# Mutating a minibinder against shikimate kinase

The target is shikimate kinase from Trebonia: MIGTATTTDEDTSGGLVRGPGTGVVLVGPPTAGKSSVGALLAAELRVPFADTDALVATAAHKPVGDIFVDDGELVFREFERGAVALGLDAIKPEGGVLALGSGAVLDPDVRRMIAGQVIVYLEAGFATVAKRTGMDRPRVVIPGNPRGRLRAMLDERRPVYAELATLTVSTDDMAAEEVAADLAARLRG

The starting minibinder is: SKEEVKALLRKAIKVVKKNGYNNLPLIKIFLQVVWNAVTKHGLDPESSDEDDRELMKEAFKVIEDASKNPKTAKATKKFLKKLKKYKESQQ

Predicted complex (target, then binder):
């Protein structure tokens, strides 16, 4: 069985080789590059791309951050669940790529919805995330220990990403184009 | 943009119909898209533009069907009251 390819989906006509209804879902912490890597990967594979934060922002006619401030986290999470369902439907028939907001996987309903997809964890270490979010230079005293909160959030979420993942790719030393190319090669092989 | 909202609305209509109107998160984001379409882009089922008119008629049919489903009826009926008040304020 190993190493013998059947002829079920033998061509690389621009979709995933997993068969109908199977997409690629990108998970990972803030600033891991889910949107940029996802768009590049989808372009390379010639498949659709969707991003749950972008879907929510378009639906609400405002940035996700403003939804949190104006309407609260519970409202955002309700919209996010809907956006995951919309995004999956948009990408699954053609084996497309869906980028999830970093906290989406904490919701059991979201985890059930993405079950059976190829889940790619874009990994970024604490130092990398801190740098990309501007928390690597504590020249200004910031109340509430924001670096500690970031570390706690990452420590909480990493086990969830790792447990869900079909594939894991470190982004610490890679440009988005390099990550997308690496993923495309792995998904084809 | 108006074209992005229309595209999202078409997709949301399709997905809601496929899921049988009983998925509350889907209905809530769909209703939010309709709200955006009406209040930010002026889309209306009586529009002179045929594509806009047909899209919005289909969206309101989805709303009508969702108002009959026990899981989504309350949110949908609340939305319809809100939309009616908005339209009256524009007249």
């Amino acid at each position: 069985m190993i190493g013998t390819a059947t002829t079920t989906d033998e061509d690389t006509s621009g979709g995933l080789v997993r068969g109908p209804g199977t997409g690629v879902v990108l998970v990972g912490p803030p600033t891991a590059g889910k949107s940029s890597v996802g768009a590049l990967l989808a372009a390379e594979l010639r498949v659709p791309f969707a991003d749950t934060d972008a879907l929510v922002a378009t639906a609400a006619h405002k940035p996700v951050g403003d939804i949190f401030v104006d309407d609260g986290e519970l409202v955002f999470r309700e919209f996010e669940r809907g956006a995951v369902a919309l995004g999956l439907d948009a990408i699954k028939p053609e084996g497309g790529v869906l980028a999830l907001g970093s906290g989406a996987v904490l919701d059991p309903d979201v985890r059930r919805m993405i079950a059976g997809q190829v889940i790619v964890y874009l990994e970024a270490g604490f130092a990398t995330v801190a740098k990309r979010t501007g928390m690597d230079r504590p020249r200004v005293v910031i109340p509430g220990n924001p670096r500690g909160r970031l570390r706690a959030m990452l420590d909480e979420r990493r086990p969830v990403y790792a447990e869900l993942a079909t594939l894991t790719v470190s982004t610490d030393d890679m440009a988005a184009e390099e990550v997308a190319a690496d993923l495309a090669a792995r998904l084809r092989g | 943009s108006k074209e992005e909202v229309k595209a999202l609305l078409r997709k949301a209509i399709k997905v809601v119909k496929k899921n049988g109107y009983n998925n509350l998160p889907l209905i809530k984001i769909f209703l939010q898209v309709v709200w955006n379409a009406v209040t930010k882009h002026g889309l209306d089922p009586e529009s002179s533009d045929e594509d806009d008119r047909e899209l919005m008629k289909e969206a309101f049919k989805v709303i009508e069907d969702a108002s009959k489903n026990p899981k989504t009826a309350k949110a949908t009926k609340k939305f319809l009251k809100k939309l009616k008040k908005y339209k009256e304020s524009q007249q």

None of these binders has been made or assayed, so every structure and outcome is a prediction.

1. The first variant carries E4->Y and A12->N, and it ranks far worse than the starting design, which remains the incumbent (the best design so far). In the binder's first helix, E4 only grazes target T58, while A12 rests against target L86. With both mutations, the binder cannot be placed reliably on the target. A larger, polar asparagine probably fits poorly against leucine, but the tyrosine may share the blame.

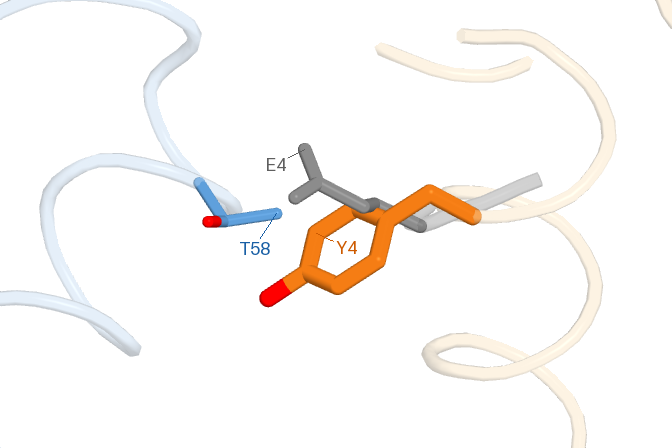
E4->Y near target T58, overlaid on the incumbent's pose, with the old side chain gray, the new one orange and the target blue. Only one of the repeated predictions is pictured each time, with dashes for its possible hydrogen bonds; the text counts only contacts that most of the models share.

2. H41->Y, in the binder's second helix, is expected to hurt. The histidine barely reaches target H61, whereas the tyrosine lies against it. Elsewhere, binder Q32 loses contact with target A59, and the hydrogen bond from binder N36 moves from the target backbone at T58 to A59. The larger ring seems to gain its contact at the expense of the neighboring fit.

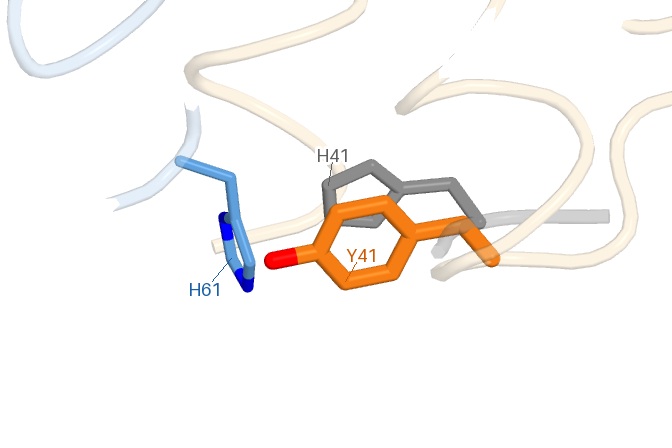
H41->Y beside target H61.

3. The pair V15->I and K40->R is far inferior by the score. In the incumbent, binder V15 meets target L86 and D89, and binder K40 leans on H61 in a target loop. The variant has no dependable binding mode. Both mutations preserve chemical character while adding bulk, so crowding is a possible cause, although it cannot be assigned to either site.

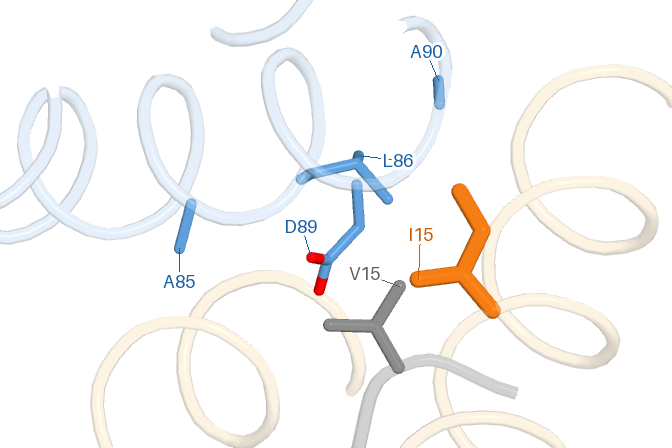
V15->I with target A85, L86, D89 and A90.

4. K40->S alone ranks worse. Serine touches target H61 as lysine does, so the contacts do not explain the decline. One possibility is that so short a side chain covers less of the histidine ring.

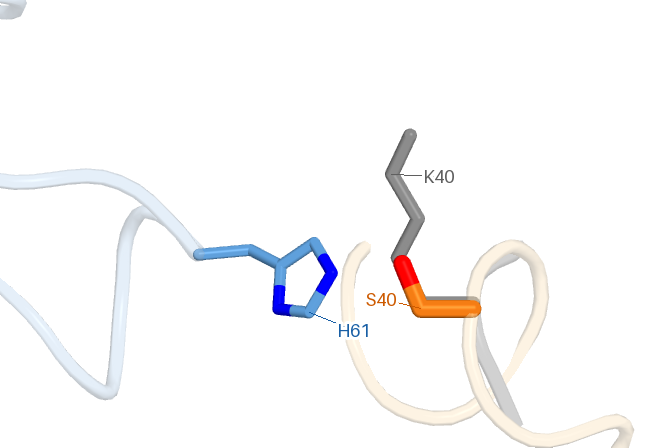
K40->S next to target H61.

5. P25->M is expected to hurt badly. The proline, in the binder's second helix, sits against target R81, and with methionine the model finds no convincing complex. Proline is compact and restricts the backbone, so a long, flexible replacement may disturb either the local helix shape or its approach to the target.

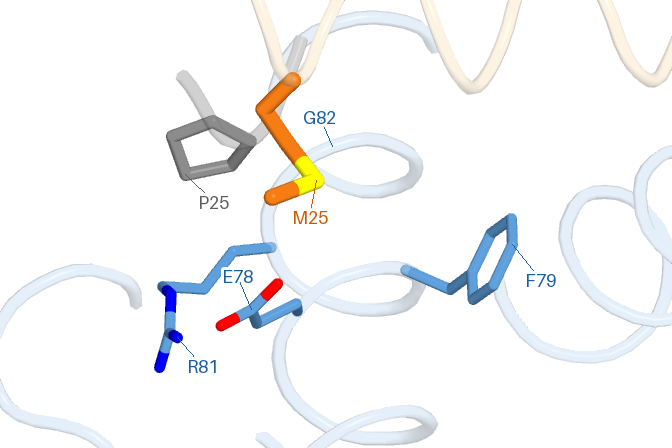
P25->M with target E78, F79, R81 and G82.

6. Combining V15->R with K18->Y gives a variant that ranks far worse. The mutations replace a small hydrophobic group beside target L86 and D89 and remove the lysine that forms a salt bridge with D89. Arginine could in principle supply the missing positive charge, yet the binder's placement becomes uncertain. Two bulky side chains on successive helical turns may be more than this patch can accommodate.

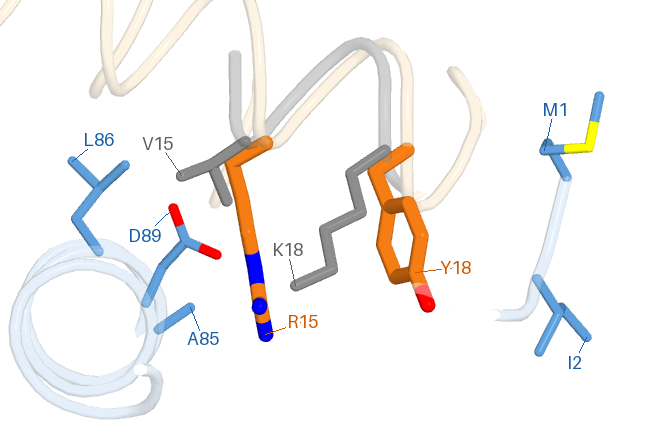
V15->R and K18->Y with target M1, I2, A85, L86 and D89.

7. N36->A together with K40->S is greatly inferior by the score. In the incumbent, binder N36 hydrogen bonds to the backbone of target T58, and both N36 and K40 touch target H61. The variant yields no trustworthy pose. Because K40->S alone does less harm in variant 4, the further loss points to the asparagine, whose hydrogen bond an alanine side chain cannot make.

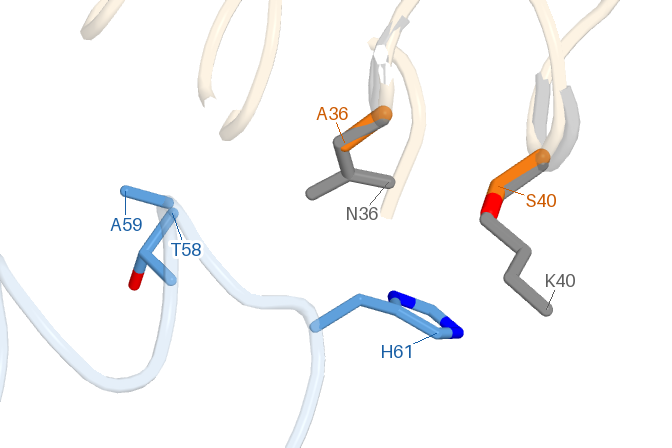
N36->A and K40->S overlaid on the incumbent's pose, with target T58, A59 and H61.

8. K18->Y by itself ranks far worse. The salt bridge to target D89 is no longer possible, and the model cannot settle on an arrangement of the two proteins. This mutation is therefore enough to produce a loss like that of variant 6, which leaves the effect of V15->R unknown. The target aspartate appears to prefer a flexible, positive partner to a neutral ring.

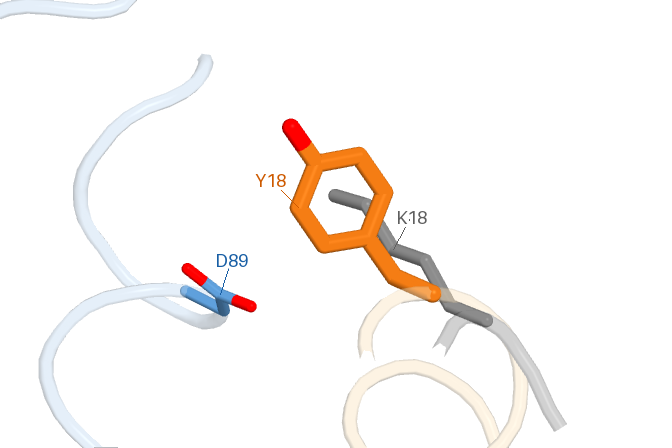
K18->Y near target D89.

9. The mutations K28->N and I29->T are expected to hurt severely. Binder K28 forms a salt bridge with target E78, while binder I29 occupies a nonpolar surface made of target A59, F79, G82, A83 and L86. No credible complex emerges for the variant. Asparagine removes the charge, and threonine brings a hydroxyl and less bulk to a hydrophobic site; either could account for the result.

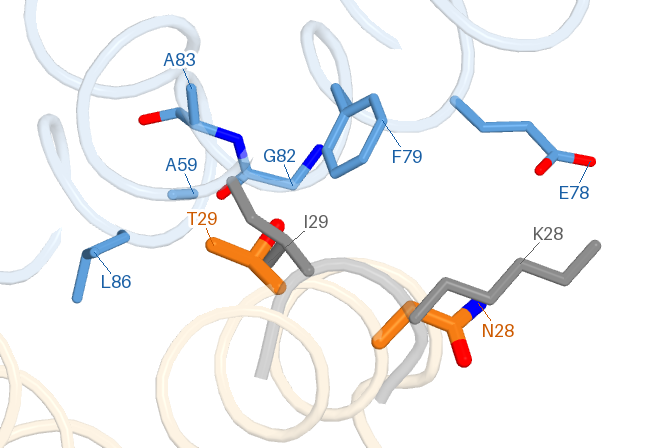
K28->N and I29->T with target A59, E78, F79, G82, A83 and L86.

10. With E4->K and P25->R, the design ranks far worse. Binder E4 has only marginal contact with target T58, but P25 lies against target R81, where another arginine could be repelled. The variant's pose is too uncertain to confirm this. The similar result with methionine in variant 5 suggests that losing the proline may be sufficient, whatever the charge.

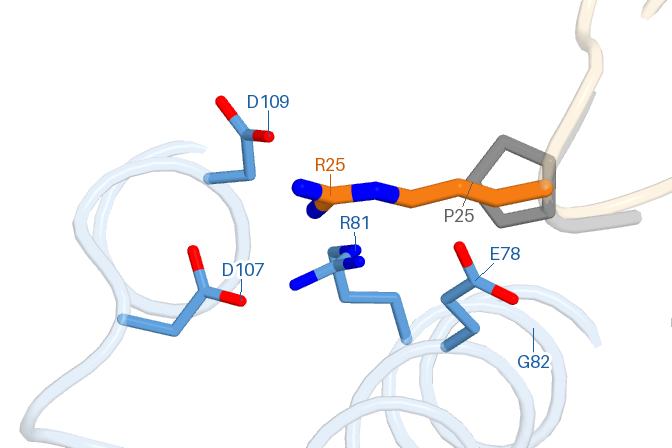
P25->R overlaid on the incumbent's pose, with target E78, R81, G82, D107 and D109.

11. Q32->L is superior by the score, and this variant becomes the incumbent. Leucine touches the same target residues as glutamine, namely A59, A60 and F79, and binder K28 gains a contact with F79. Two methyl groups and a phenyl ring offer little to a polar amide. The likely benefit is that a hydrophobic side chain of similar size now covers them, without the cost of stripping water from glutamine.

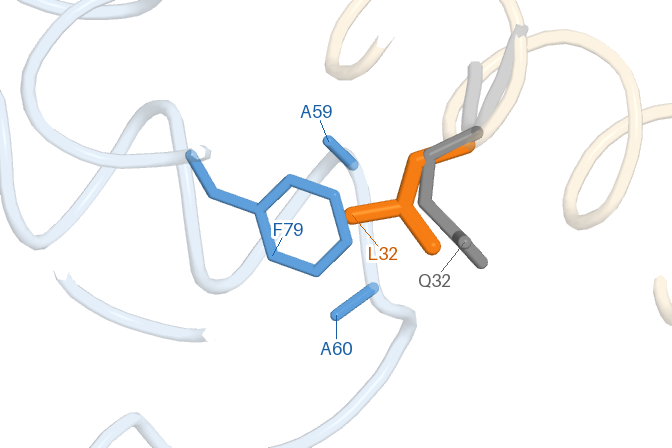
Q32->L with target A59, A60 and F79.

12. Adding I29->F and K40->H is expected to help, and both join L32 in the new incumbent. Phenylalanine keeps the isoleucine's contacts with target A59, G82, A83 and L86 and extends to L55 and V56. Binder H40 stays against target H61 and now hydrogen bonds to it, as does binder N36. Binder K18 also packs against target D89, although K28 loses its contact with target F79. Fuller hydrophobic packing and added hydrogen bonding are both plausible causes, and this variant does not separate them.

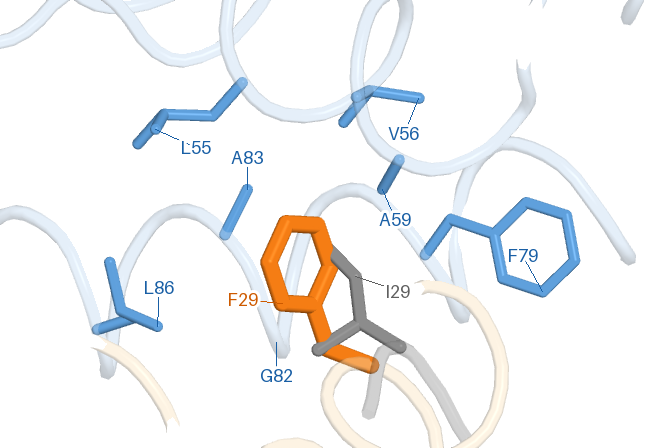
I29->F among target L55, V56, A59, F79, G82, A83 and L86.

13. The variant with V5->K and L32->V ranks far worse than the new incumbent. Binder V5 scarcely touches target T58, whereas lysine lies against it and hydrogen bonds to target H61. Valine at 32 keeps target A59 and F79 but no longer reaches A60, and binder N36 loses its hydrogen bonds to target T58 and H61. Valine is shorter than leucine and less favorable in a helix, which makes it a reasonable suspect, though the lysine may also interfere.

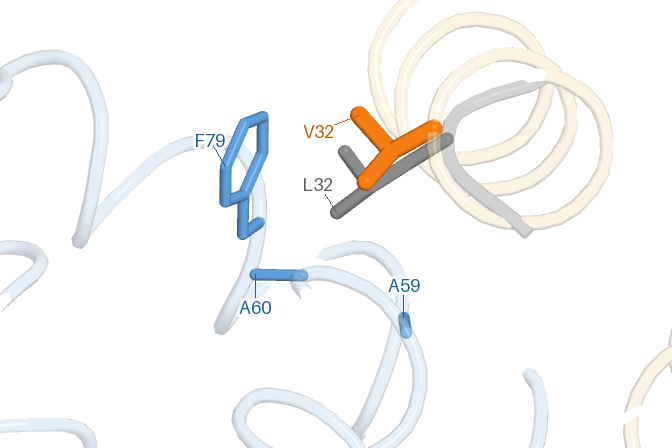
L32->V with target A59, A60 and F79.

14. L8->A paired with N36->T is far inferior by the score. Binder L8 covers target T58, A59 and L86, while alanine makes no lasting contact. Threonine at 36 still touches target H61, but exchanges the asparagine's hydrogen bonds to H61 and the T58 backbone for a bond to the A59 backbone. The loss may come from the uncovered hydrophobic surface, the altered polar contacts or both.

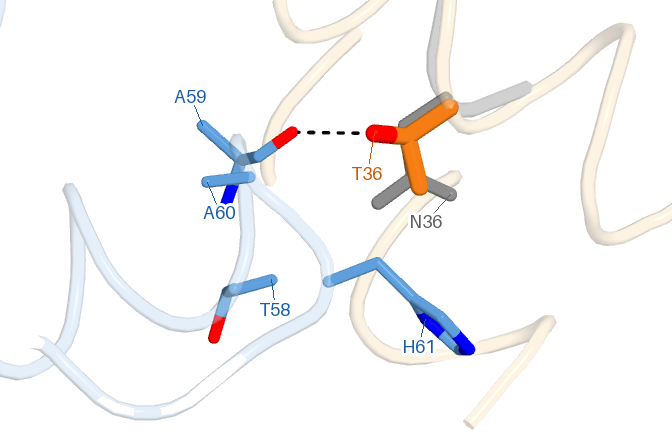
N36->T with target T58, A59, A60 and H61.

15. V5->T and H41->N leave the ranking about level, and neither is kept. Binder position 5 gives up its faint contact with target T58, and position 41 remains barely within reach of target H61. Elsewhere, binder N19 gains a hydrogen bond to target D89, while binder H40 loses its bond to H61. These changes may offset each other, or may simply matter little.

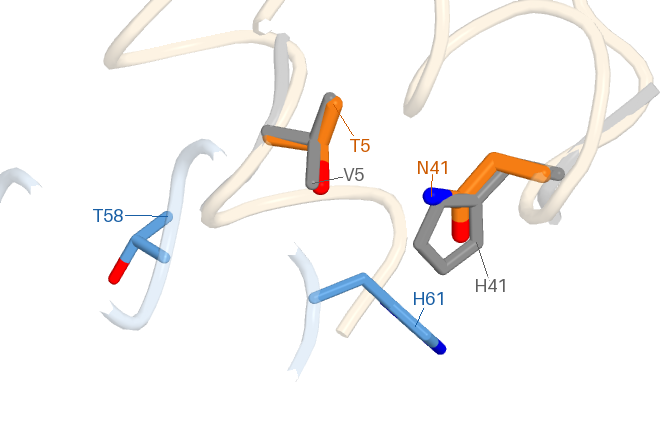
V5->T and H41->N with target T58 and H61.

16. V5->H is expected to make little difference, so the incumbent stands. The histidine hydrogen bonds to the backbone of target T58 and touches A59, while binder F29 gains contact with target F79 and binder N36 with target A60. However, N36 loses its hydrogen bonds to T58 and H61, so the new interactions seem only to replace old ones. Those same bonds disappear in variant 13, which suggests that their loss alone does not explain the large decline there.

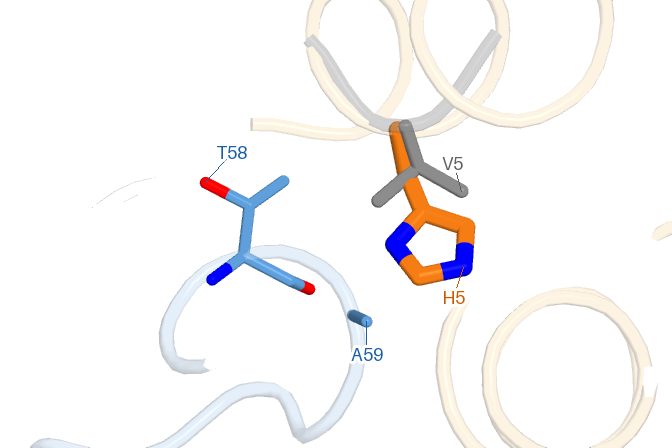
V5->H beside target T58 and A59.

17. K11->L with V15->A ranks better, and both mutations are carried forward. In the incumbent, binder K11 only brushes target L86; leucine instead rests on target A90. Alanine at 15 keeps contact with target D89 but gives up L86. Around them, binder A12 meets target L86, binder L26 reaches target A85, and binder N19 hydrogen bonds to D89. A smaller residue at 15 may let the helix settle closer while leucine supplies a nonpolar partner for A90, but the credit belongs to the pair.

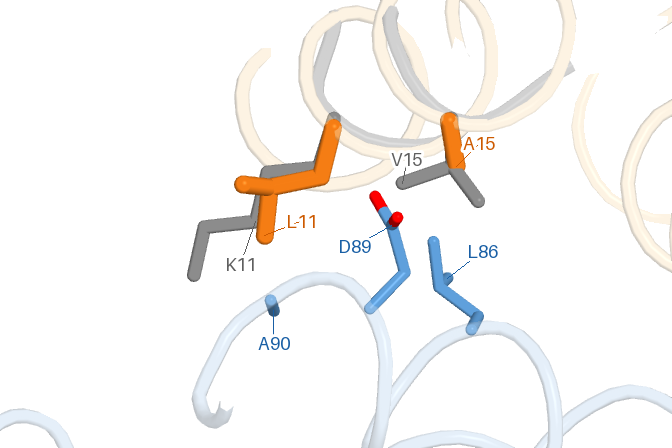
K11->L and V15->A with target L86, D89 and A90.

18. L26->I is inferior by the score and is not adopted. Leucine spans target A85 and L86, whereas isoleucine retains only A85, and binder A12 also loses touch with L86. The two side chains are isomers, so shape is the probable cause: branching nearer the backbone appears to spoil the fit around target L86.

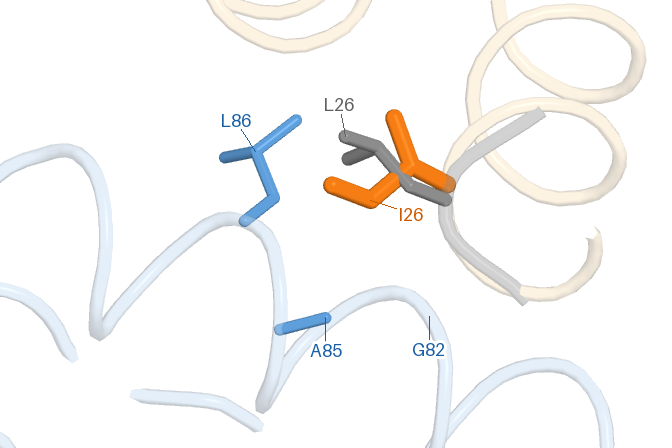
L26->I with target G82, A85 and L86.

The best design is variant 17, which carries K11->L, V15->A, I29->F, Q32->L and K40->H. It ranks far better than the starting design, and its interface is predicted with confidence.

Its sequence is: SKEEVKALLRLAIKAVKKNGYNNLPLIKFFLLVVWNAVTHHGLDPESSDEDDRELMKEAFKVIEDASKNPKTAKATKKFLKKLKKYKESQQ

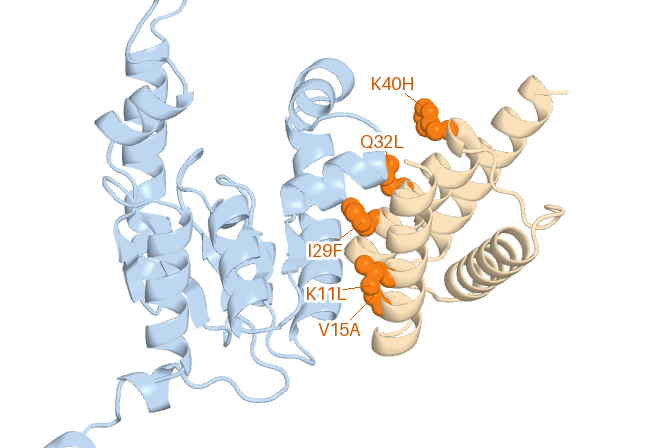
The final complex, with the target pale blue, the binder pale orange and the side chains that differ from the start as orange spheres.

The predictions favor a binder that covers the target's nonpolar helical surface with closely fitted hydrophobic side chains. Binder F29 reaches from target L55, V56 and A59 across to G82, A83 and L86, and binder L32 covers target A59, A60 and F79. Leucines at binder positions 8, 11 and 26 extend this packing, with small alanines at 12 and 15 and a compact proline at 25. Single mutations support P25, L26 and L32 most directly; the other preferences are inferred from paired changes.

Around this center, the predictions favor matched polar partners. Binder K18 and K28 form salt bridges with target D89 and E78, respectively, and binder N19 also hydrogen bonds to D89. Binder N36 bonds to the target backbone at T58 and A59 and, together with binder H40, to target H61.

The predicted changes to avoid are replacing binder P25, removing the salt-bridging lysines, placing bulkier or polar groups at 12 and 15, shortening the side chains at 8, 29, 32, 36 or 40, and putting isoleucine at 26 or tyrosine at 41. Extra contacts from the peripheral positions 5 and 41 bring no expected gain in these variants, apparently because they displace interactions that the binder already makes.